# Nanobody design against a Pectobacterium HEAT repeat domain-containing protein

Target sequence: MKNNKEIMEKFDSLCYDEKIEFLADFQENLDLDIANFLMEVSLNRRNDDELRIEAIKVIGLYKGQYDDREIKGKLFSIVFSEDEDDEVKVYVLNTLSFLDLDGKDIELAKKIINSNEYILVREAAFSLVSNNKNIPEARDVLFSLKDDEVFGKSAQRELN

Starting nanobody, numbered sequentially rather than by an antibody scheme: QVQLVESGGGSVQAGGSLRLSCAASGSLAFVNAMGWFRQAPGKEREGVAALRLSDGDTYYANSVKGRFTVSLDNAKNTVYLQMNSLKPEDTALYYCAAGPGFLAFELNSRFRMYWGQGTQVTVSA

Backbone model:
């Protein structure tokens, strides 16, 4: 297996299209060092959103191979940024839905569902909640939405 | 890493029916909705029908409501589009799509999705 330094140095040497392809076909082990490296790619606003999204996806696809506690916080910070692109926020929320969530994370998703965010961002937060019904707080959020104009029909279906 | 393969297109007379299939392979990790877009010659691609994977809720464009039905076979990871009472204006290249959000189909969102190669549907008068 390549060591982490070799992986990071290879990535940094690639041109833009090669970076996208490397992440889309990512085949390395993803420990916390590599996860933090990809998190920095995602946080760097100088990177185009396509590259940031591909890094965010890898973080989600390799769940369970690293301790995600701090990474969850950084991912949520992207969603709560006022100047972040809506498509980036959606993929961040989809990635978060795979991580090891707790009730505090669900409460943050509830805040997004009930916010003034773009409707596709709010839908992604709803999907995060719906995909994590094993968490008691997630079922409580769905129950609270059963009469919601936008999400009520879907919340009722998820509760059945 | 998602691959979508459409089948079932073809030619039919107006009033006829066709059933499109879209088999998904690979990881559906970032796929929360699957469905269909179409693009007629000289027109923009438009969302036709979609299904939310978590609860089975559906969207239909007004032009196809009551005539088209989208459905999912979870065991096969295959989405179907049953197209009945076909009209010449349904002639288009039909694309299967899979994406991060259900409402992207209704809004014709520019968000990234996975796309099939498309299957031609031709409805003659």
């Amino acid at each position: 297996m390549k060591n982490n330094k070799e992986i990071m140095e290879k990535f940094d040497s690639l041109c833009y299209d090669e970076k996208i392809e490397f992440l889309a076909d990512f085949q390395e082990n993803l420990d916390l060092d590599i996860a933090n490296f990809l998190m920095e790619v995602s946080l760097n606003r100088r990177n185009d959103d396509e590259l940031r999204i591909e890094a965010i996806k890898v973080i989600g696809l390799y769940k369970g191979q690293y301790d995600d506690r701090e990474i969850k916080g950084k991912l949520f910070s992207i969603v709560f940024s006022e100047d972040e692109d809506d498509e980036v926020k959606v993929y961040v929320l989809n990635t978060l839905s795979f991580l090891d969530l707790d009730g505090k994370d669900i409460e943050l998703a509830k805040k997004i569902i009930n916010s003034n965010e773009y409707i596709l961002v709010r839908e992604a937060a709803f999907s995060l909640v719906s995909n994590n019904k094993n968490i008691p707080e997630a079922r409580d959020v769905l129950f609270s939405l059963k009469d919601d104009e936008v999400f009520g029909k879907s919340a009722q279906r998820e509760l059945n | 890493q998602v691959q979508l393969v459409e089948s079932g297109g073809g030619s039919v007379q107006a009033g006829g029916s066709l059933r499109l299939s879209c088999a998904a392979s690979g990881s559906l990790a970032f796929v929360n909705a699957m469905g269909w877009f179409r693009q007629a010659p000289g027109k923009e691609r438009e969302g036709v029908a979609a299904l939310r994977l978590s609860d089975g809720d559906t969207y239909y464009a007004n032009s196809v409501k009551g005539r088209f039905t989208v459905s999912l076979d979870n065991a096969k990871n295959t989405v179907y589009l049953q197209m009945n009472s076909l009209k010449p204006e349904d002639t288009a290249l039909y694309y299967c799509a899979a994406g991060p959000g259900f409402l992207a189909f209704e809004l014709n969102s520019r968000f990234r999705m996975y796309w099939g190669q498309g299957t031609q549907v031709t409805v003659s008068a």

All structures and binding effects here are inferred by computation, not observed in experiments.

## Arginine in place of Ser54

The binder's Ser54, in CDR2, hydrogen-bonds to the target's Glu158. With arginine here, predicted binding improves on the starting design, and the change is kept.

Arg54 forms a salt bridge with Glu158 and hydrogen-bonds to the target's Asn131 and Ser130 backbone. Its reach and charge probably outweigh having the target's positive Lys133 nearby.

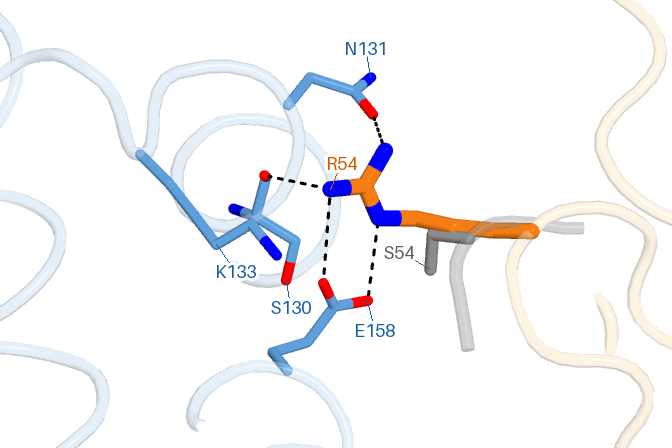
Arginine (orange) in place of Ser54 (gray), with the target's Ser130, Asn131, Lys133 and Glu158 in blue. In every panel, a dashed line is a polar contact in that particular model; some don't hold up in repeat predictions, and the text doesn't count them.

## Tyrosine in place of Phe111

In CDR3, Phe111 rests against the target's Asp86, Glu87, Val90, Tyr118 and Leu120. With tyrosine, the binder is predicted to bind less tightly than the best design so far, so phenylalanine stays.

Tyr111 touches the same residues, leaving the loss unexplained by contacts. Its hydroxyl may be costly to bury.

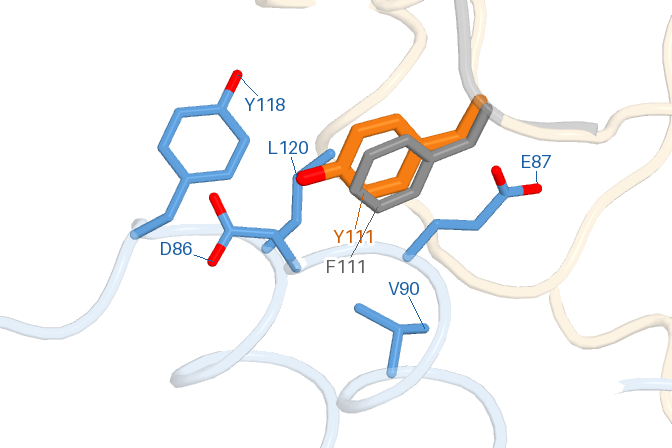
Tyrosine in place of Phe111, with target residues Asp86, Glu87, Val90, Tyr118 and Leu120.

## Valine in place of Leu103

Leu103, in CDR3, contacts the target's Leu120 and Glu123, and its backbone hydrogen-bonds to Glu123. Should valine replace it, recognition is expected to deteriorate sharply. The change is dropped.

Val103 retains only the Leu120 contact. A short side chain branching next to the backbone may hold the loop poorly against Glu123.

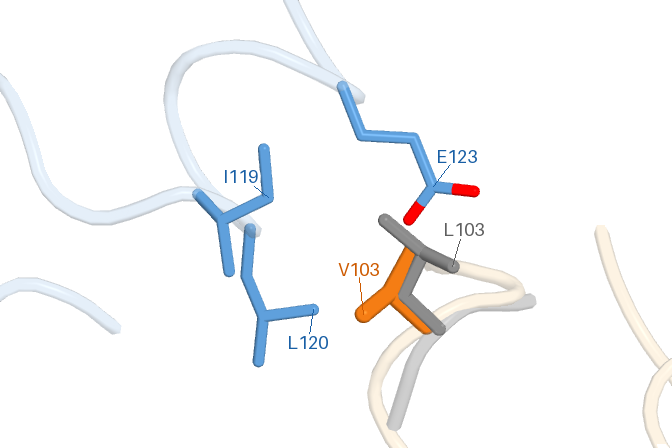
Valine in place of Leu103, with target residues Ile119, Leu120 and Glu123.

## Asparagine in place of Arg54

The binder's Arg54 engages the target's Ser130, Asn131 and Glu158. The asparagine mutant is a predicted regression from the best design so far, and arginine remains.

Asn54 hydrogen-bonds to Ser130 and Asn131 but loses Glu158, suggesting that the salt bridge is an important part of arginine's advantage.

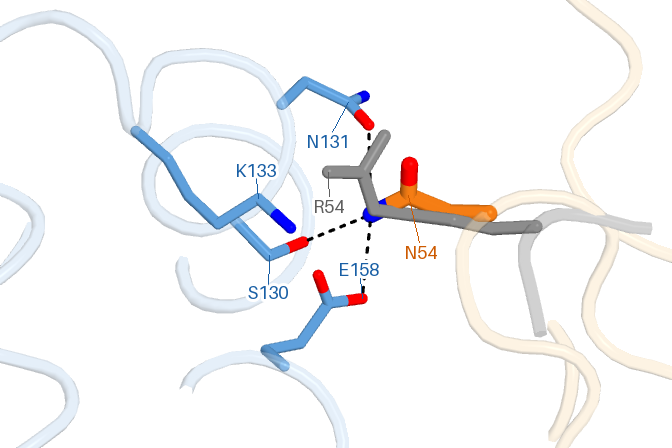
Asparagine in place of Arg54, with target residues Ser130, Asn131, Lys133 and Glu158.

## Aspartate in place of Phe30

In CDR1, Phe30 lies against the target's Lys57, Leu61, Tyr91, Asn94, Thr95 and Phe98. With aspartate, modelled binding is far weaker, and the mutant is discarded.

No reliable bound structure emerges. A small, charged group probably suits this largely nonpolar patch badly, despite Lys57.

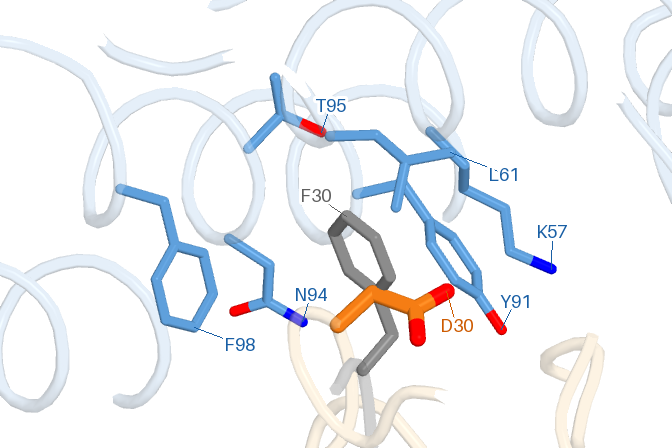
Aspartate in place of Phe30, with target residues including Lys57, Leu61 and Phe98.

## Valine in place of Phe30

The binder's Phe30 still covers that patch, including the target's Leu61 and Phe98. Should valine take over, recognition is predicted to decline, so this change is also dropped.

Val30 touches the target's Lys57 and makes a backbone hydrogen bond to Asn94, but seems too short to reach Leu61 or Phe98. The binder's Arg54 also loses its salt bridge.

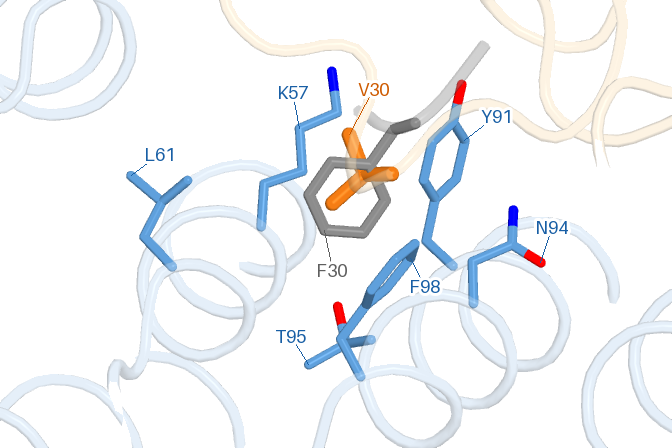
Valine in place of Phe30, with target residues including Lys57, Leu61, Asn94 and Phe98.

## Glutamine in place of Leu103

The binder's Leu103 sits against the target's Leu120 and Glu123. Glutamine here is a large computed step down from the best design so far, and leucine stays.

Gln103 preserves the packing and backbone hydrogen bond with Glu123 but loses Leu120. That bond is apparently not enough, and the position probably needs a sizeable nonpolar side chain too.

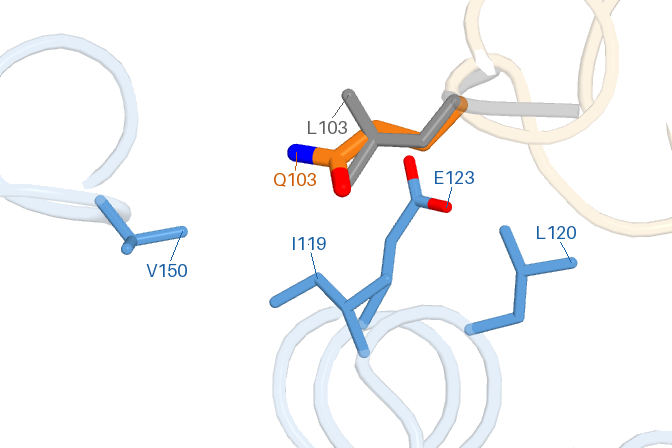
Glutamine in place of Leu103, with target residues Ile119, Leu120, Glu123 and Val150.

## Valine in place of Gly101

Gly101, in CDR3, only grazes the target's Glu123. With valine, the binder is predicted to bind more tightly, and this mutant becomes the best design so far.

Val101 nestles against the target's Leu120, Glu123 and Ala124. It likely fills space that glycine leaves empty, and may also stiffen the loop.

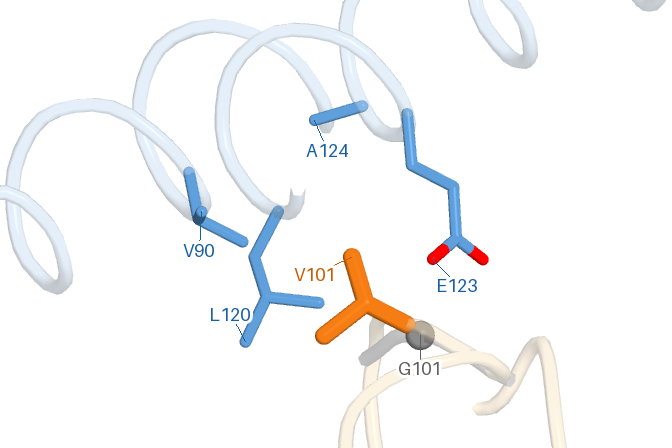
Valine in place of Gly101, with target residues Val90, Leu120, Glu123 and Ala124.

## Glutamate in place of Phe111

The binder's Phe111 contacts the target's Val90, Tyr118 and Leu120, along with acidic Asp86 and Glu87. Should glutamate replace it, recognition is expected to suffer greatly. Phenylalanine is retained.

The modelled placement of this mutant is too uncertain to give contacts. Glutamate presumably sacrifices the ring's packing while bringing negative charge toward two acids.

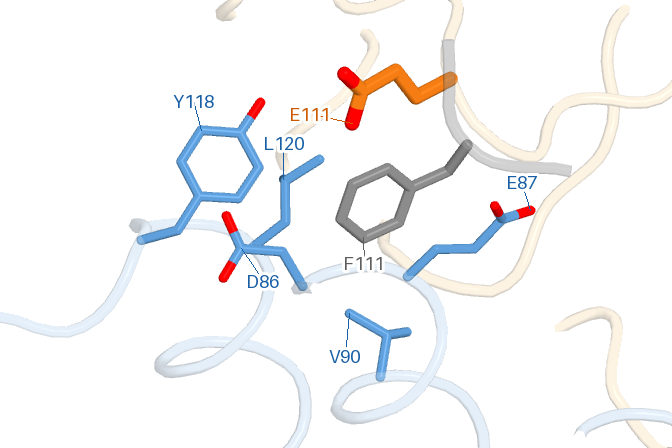
Glutamate in place of Phe111, with target residues Asp86, Glu87, Val90, Tyr118 and Leu120.

## Phenylalanine in place of Leu103

In the best design so far, Leu103 touches the target's Glu123 and hydrogen-bonds to it through the backbone. Phenylalanine leaves predicted binding about level and is not adopted.

Phe103 keeps both interactions and reaches the target's Ile119 and Val150, while the binder's Asp55 loses a salt bridge to the target's Arg157. Unlike valine or glutamine, a large hydrophobic residue seems an adequate substitute.

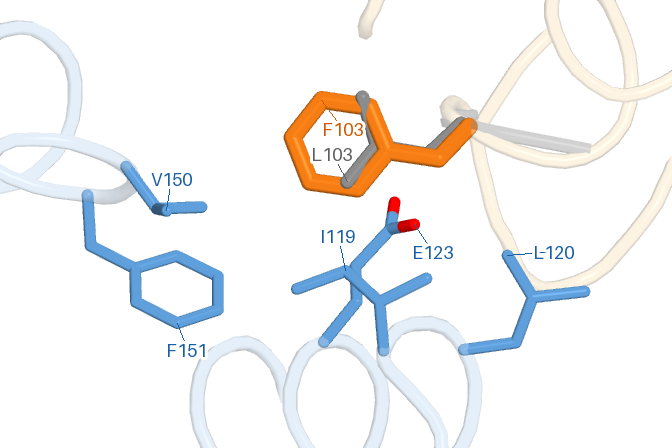
Phenylalanine in place of Leu103, with target residues including Ile119, Glu123 and Val150.

## Tryptophan in place of Arg52

Arg52, in CDR2, makes only glancing contact with the target's Phe126 and Ser154 at this stage. With tryptophan, the binder is predicted to bind about as tightly, and arginine stays.

Trp52 lies against the target's Glu123, Phe126 and Ser154, while the binder's Arg54 loses its packing with Ser130 and Asp55 sits near the like-charged Glu158 of the target. These effects may cancel.

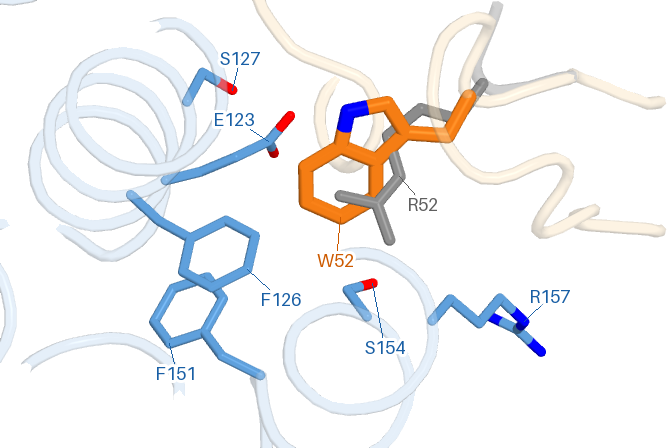
Tryptophan in place of Arg52, with target residues including Glu123, Phe126 and Ser154.

## Lysine in place of Arg112

In CDR3, Arg112 touches the target's Glu50, forms a salt bridge with Glu87, and makes backbone hydrogen bonds to Glu87 and Tyr91. Should lysine replace it, recognition is expected to continue essentially unaltered. The change is not carried forward.

Lys112 keeps the backbone bonds and shifts the salt bridge to Glu50. Either positive side chain seems to suit this acidic spot.

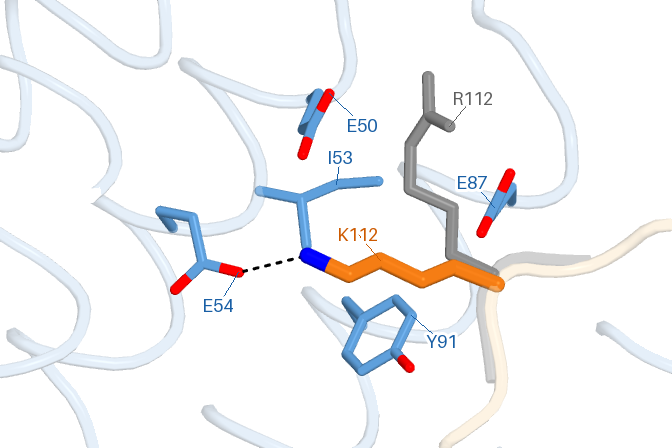
Lysine in place of Arg112, with target residues including Glu50, Glu87 and Tyr91.

## Isoleucine in place of Phe30

The binder's Phe30 now contacts the target's Lys57, Gly60 and Phe98. Isoleucine gives a predicted improvement on the best design so far and is kept.

Ile30 meets the target's Leu61 and Phe98, and both its backbone and the binder's Asn32 hydrogen-bond to the target's Asn94. The valine mutant gains these bonds too, so isoleucine's advantage may lie in allowing them while still reaching the hydrophobic pair. Elsewhere, the binder's Arg52 gains a hydrogen bond to the target's Ser130.

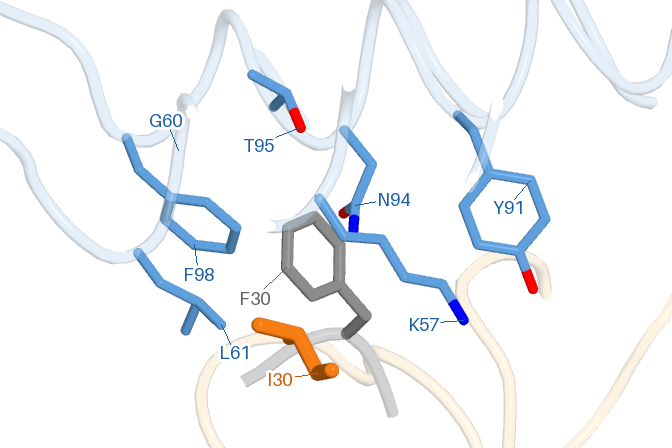
Isoleucine in place of Phe30, with target residues including Leu61, Asn94 and Phe98.

## Lysine in place of Val101

The binder's Val101 sits among the target's Val90, Leu120, Glu123 and Ala124. With lysine, predicted binding is much weaker, so valine remains.

No dependable binding arrangement is found. Although Glu123 offers an opposite charge, this mostly nonpolar space probably cannot accommodate a long, charged side chain.

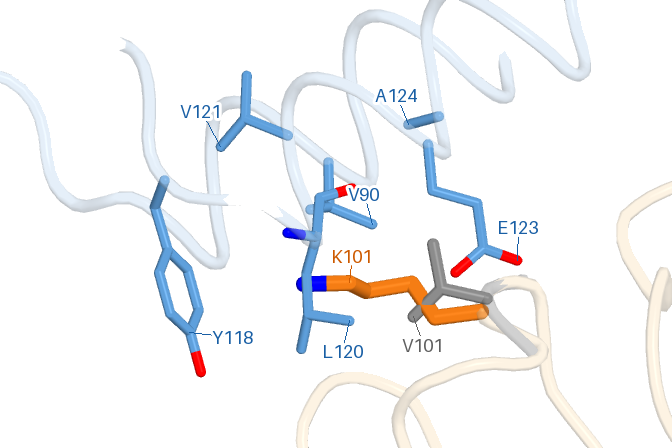
Lysine in place of Val101, overlaid on the earlier design's pose, with target residues including Val90, Leu120, Glu123 and Ala124.

## Glutamate in place of Asp57

Asp57, in CDR2, forms a salt bridge with the target's Lys153. Should glutamate replace it, recognition is predicted to stay much the same, and aspartate is retained.

Glu57 trades the salt bridge for a hydrogen bond to the target's Ser154, suggesting some freedom in which polar contact forms here.

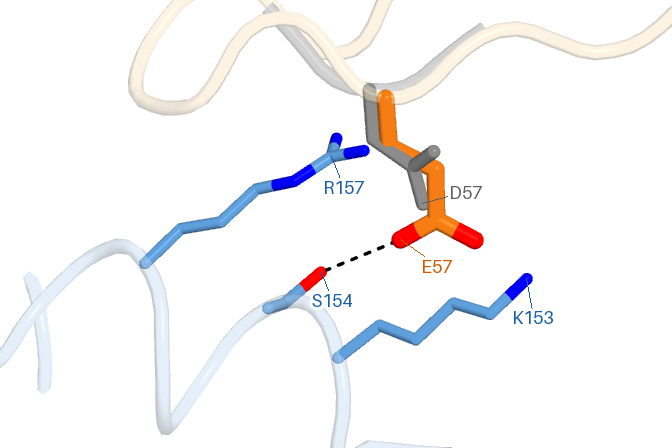
Glutamate in place of Asp57, with target residues Lys153, Ser154 and Arg157.

## The best design overall

The best design carries arginine in place of Ser54, valine in place of Gly101 and isoleucine in place of Phe30. It is predicted to bind far better than the starting nanobody, with a confidently modelled interface.

Final sequence: QVQLVESGGGSVQAGGSLRLSCAASGSLAIVNAMGWFRQAPGKEREGVAALRLRDGDTYYANSVKGRFTVSLDNAKNTVYLQMNSLKPEDTALYYCAAGPVFLAFELNSRFRMYWGQGTQVTVSA

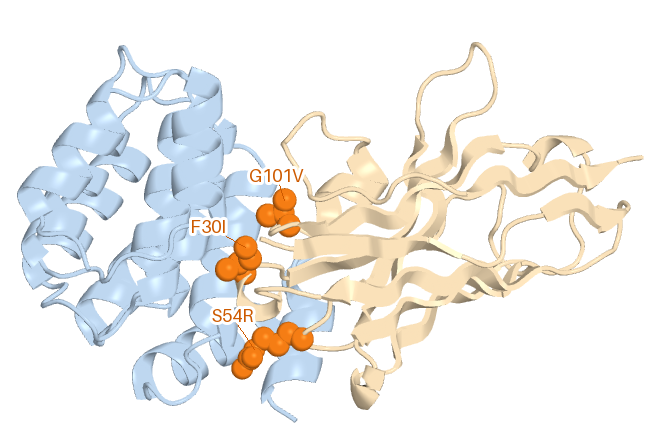
The final complex, with the target pale blue, the binder pale orange and the changed side chains as orange spheres.

## What this target wants from a binder

The predictions favor well-fitted hydrophobic side chains at four binder positions. Isoleucine at 30 reaches the target's Leu61 and Phe98, while valine at 101 and phenylalanine at 111 share the surface around Val90 and Leu120. At 103, leucine or phenylalanine suits the spot beside Glu123.

Around these, the predictions favor positive residues facing the target's acids: arginine at binder position 54 for Glu158, and arginine or lysine at 112 for Glu87 or Glu50. Binder position 52 tolerates arginine or tryptophan, and 57 either acidic residue.

The costliest changes in the models are aspartate at 30, lysine at 101, glutamate at 111, and glutamine or valine at 103. Valine at 30, asparagine at 54 and tyrosine at 111 are also disfavored. An opposite charge nearby on the target does not appear to justify putting a charged side chain into a hydrophobic patch.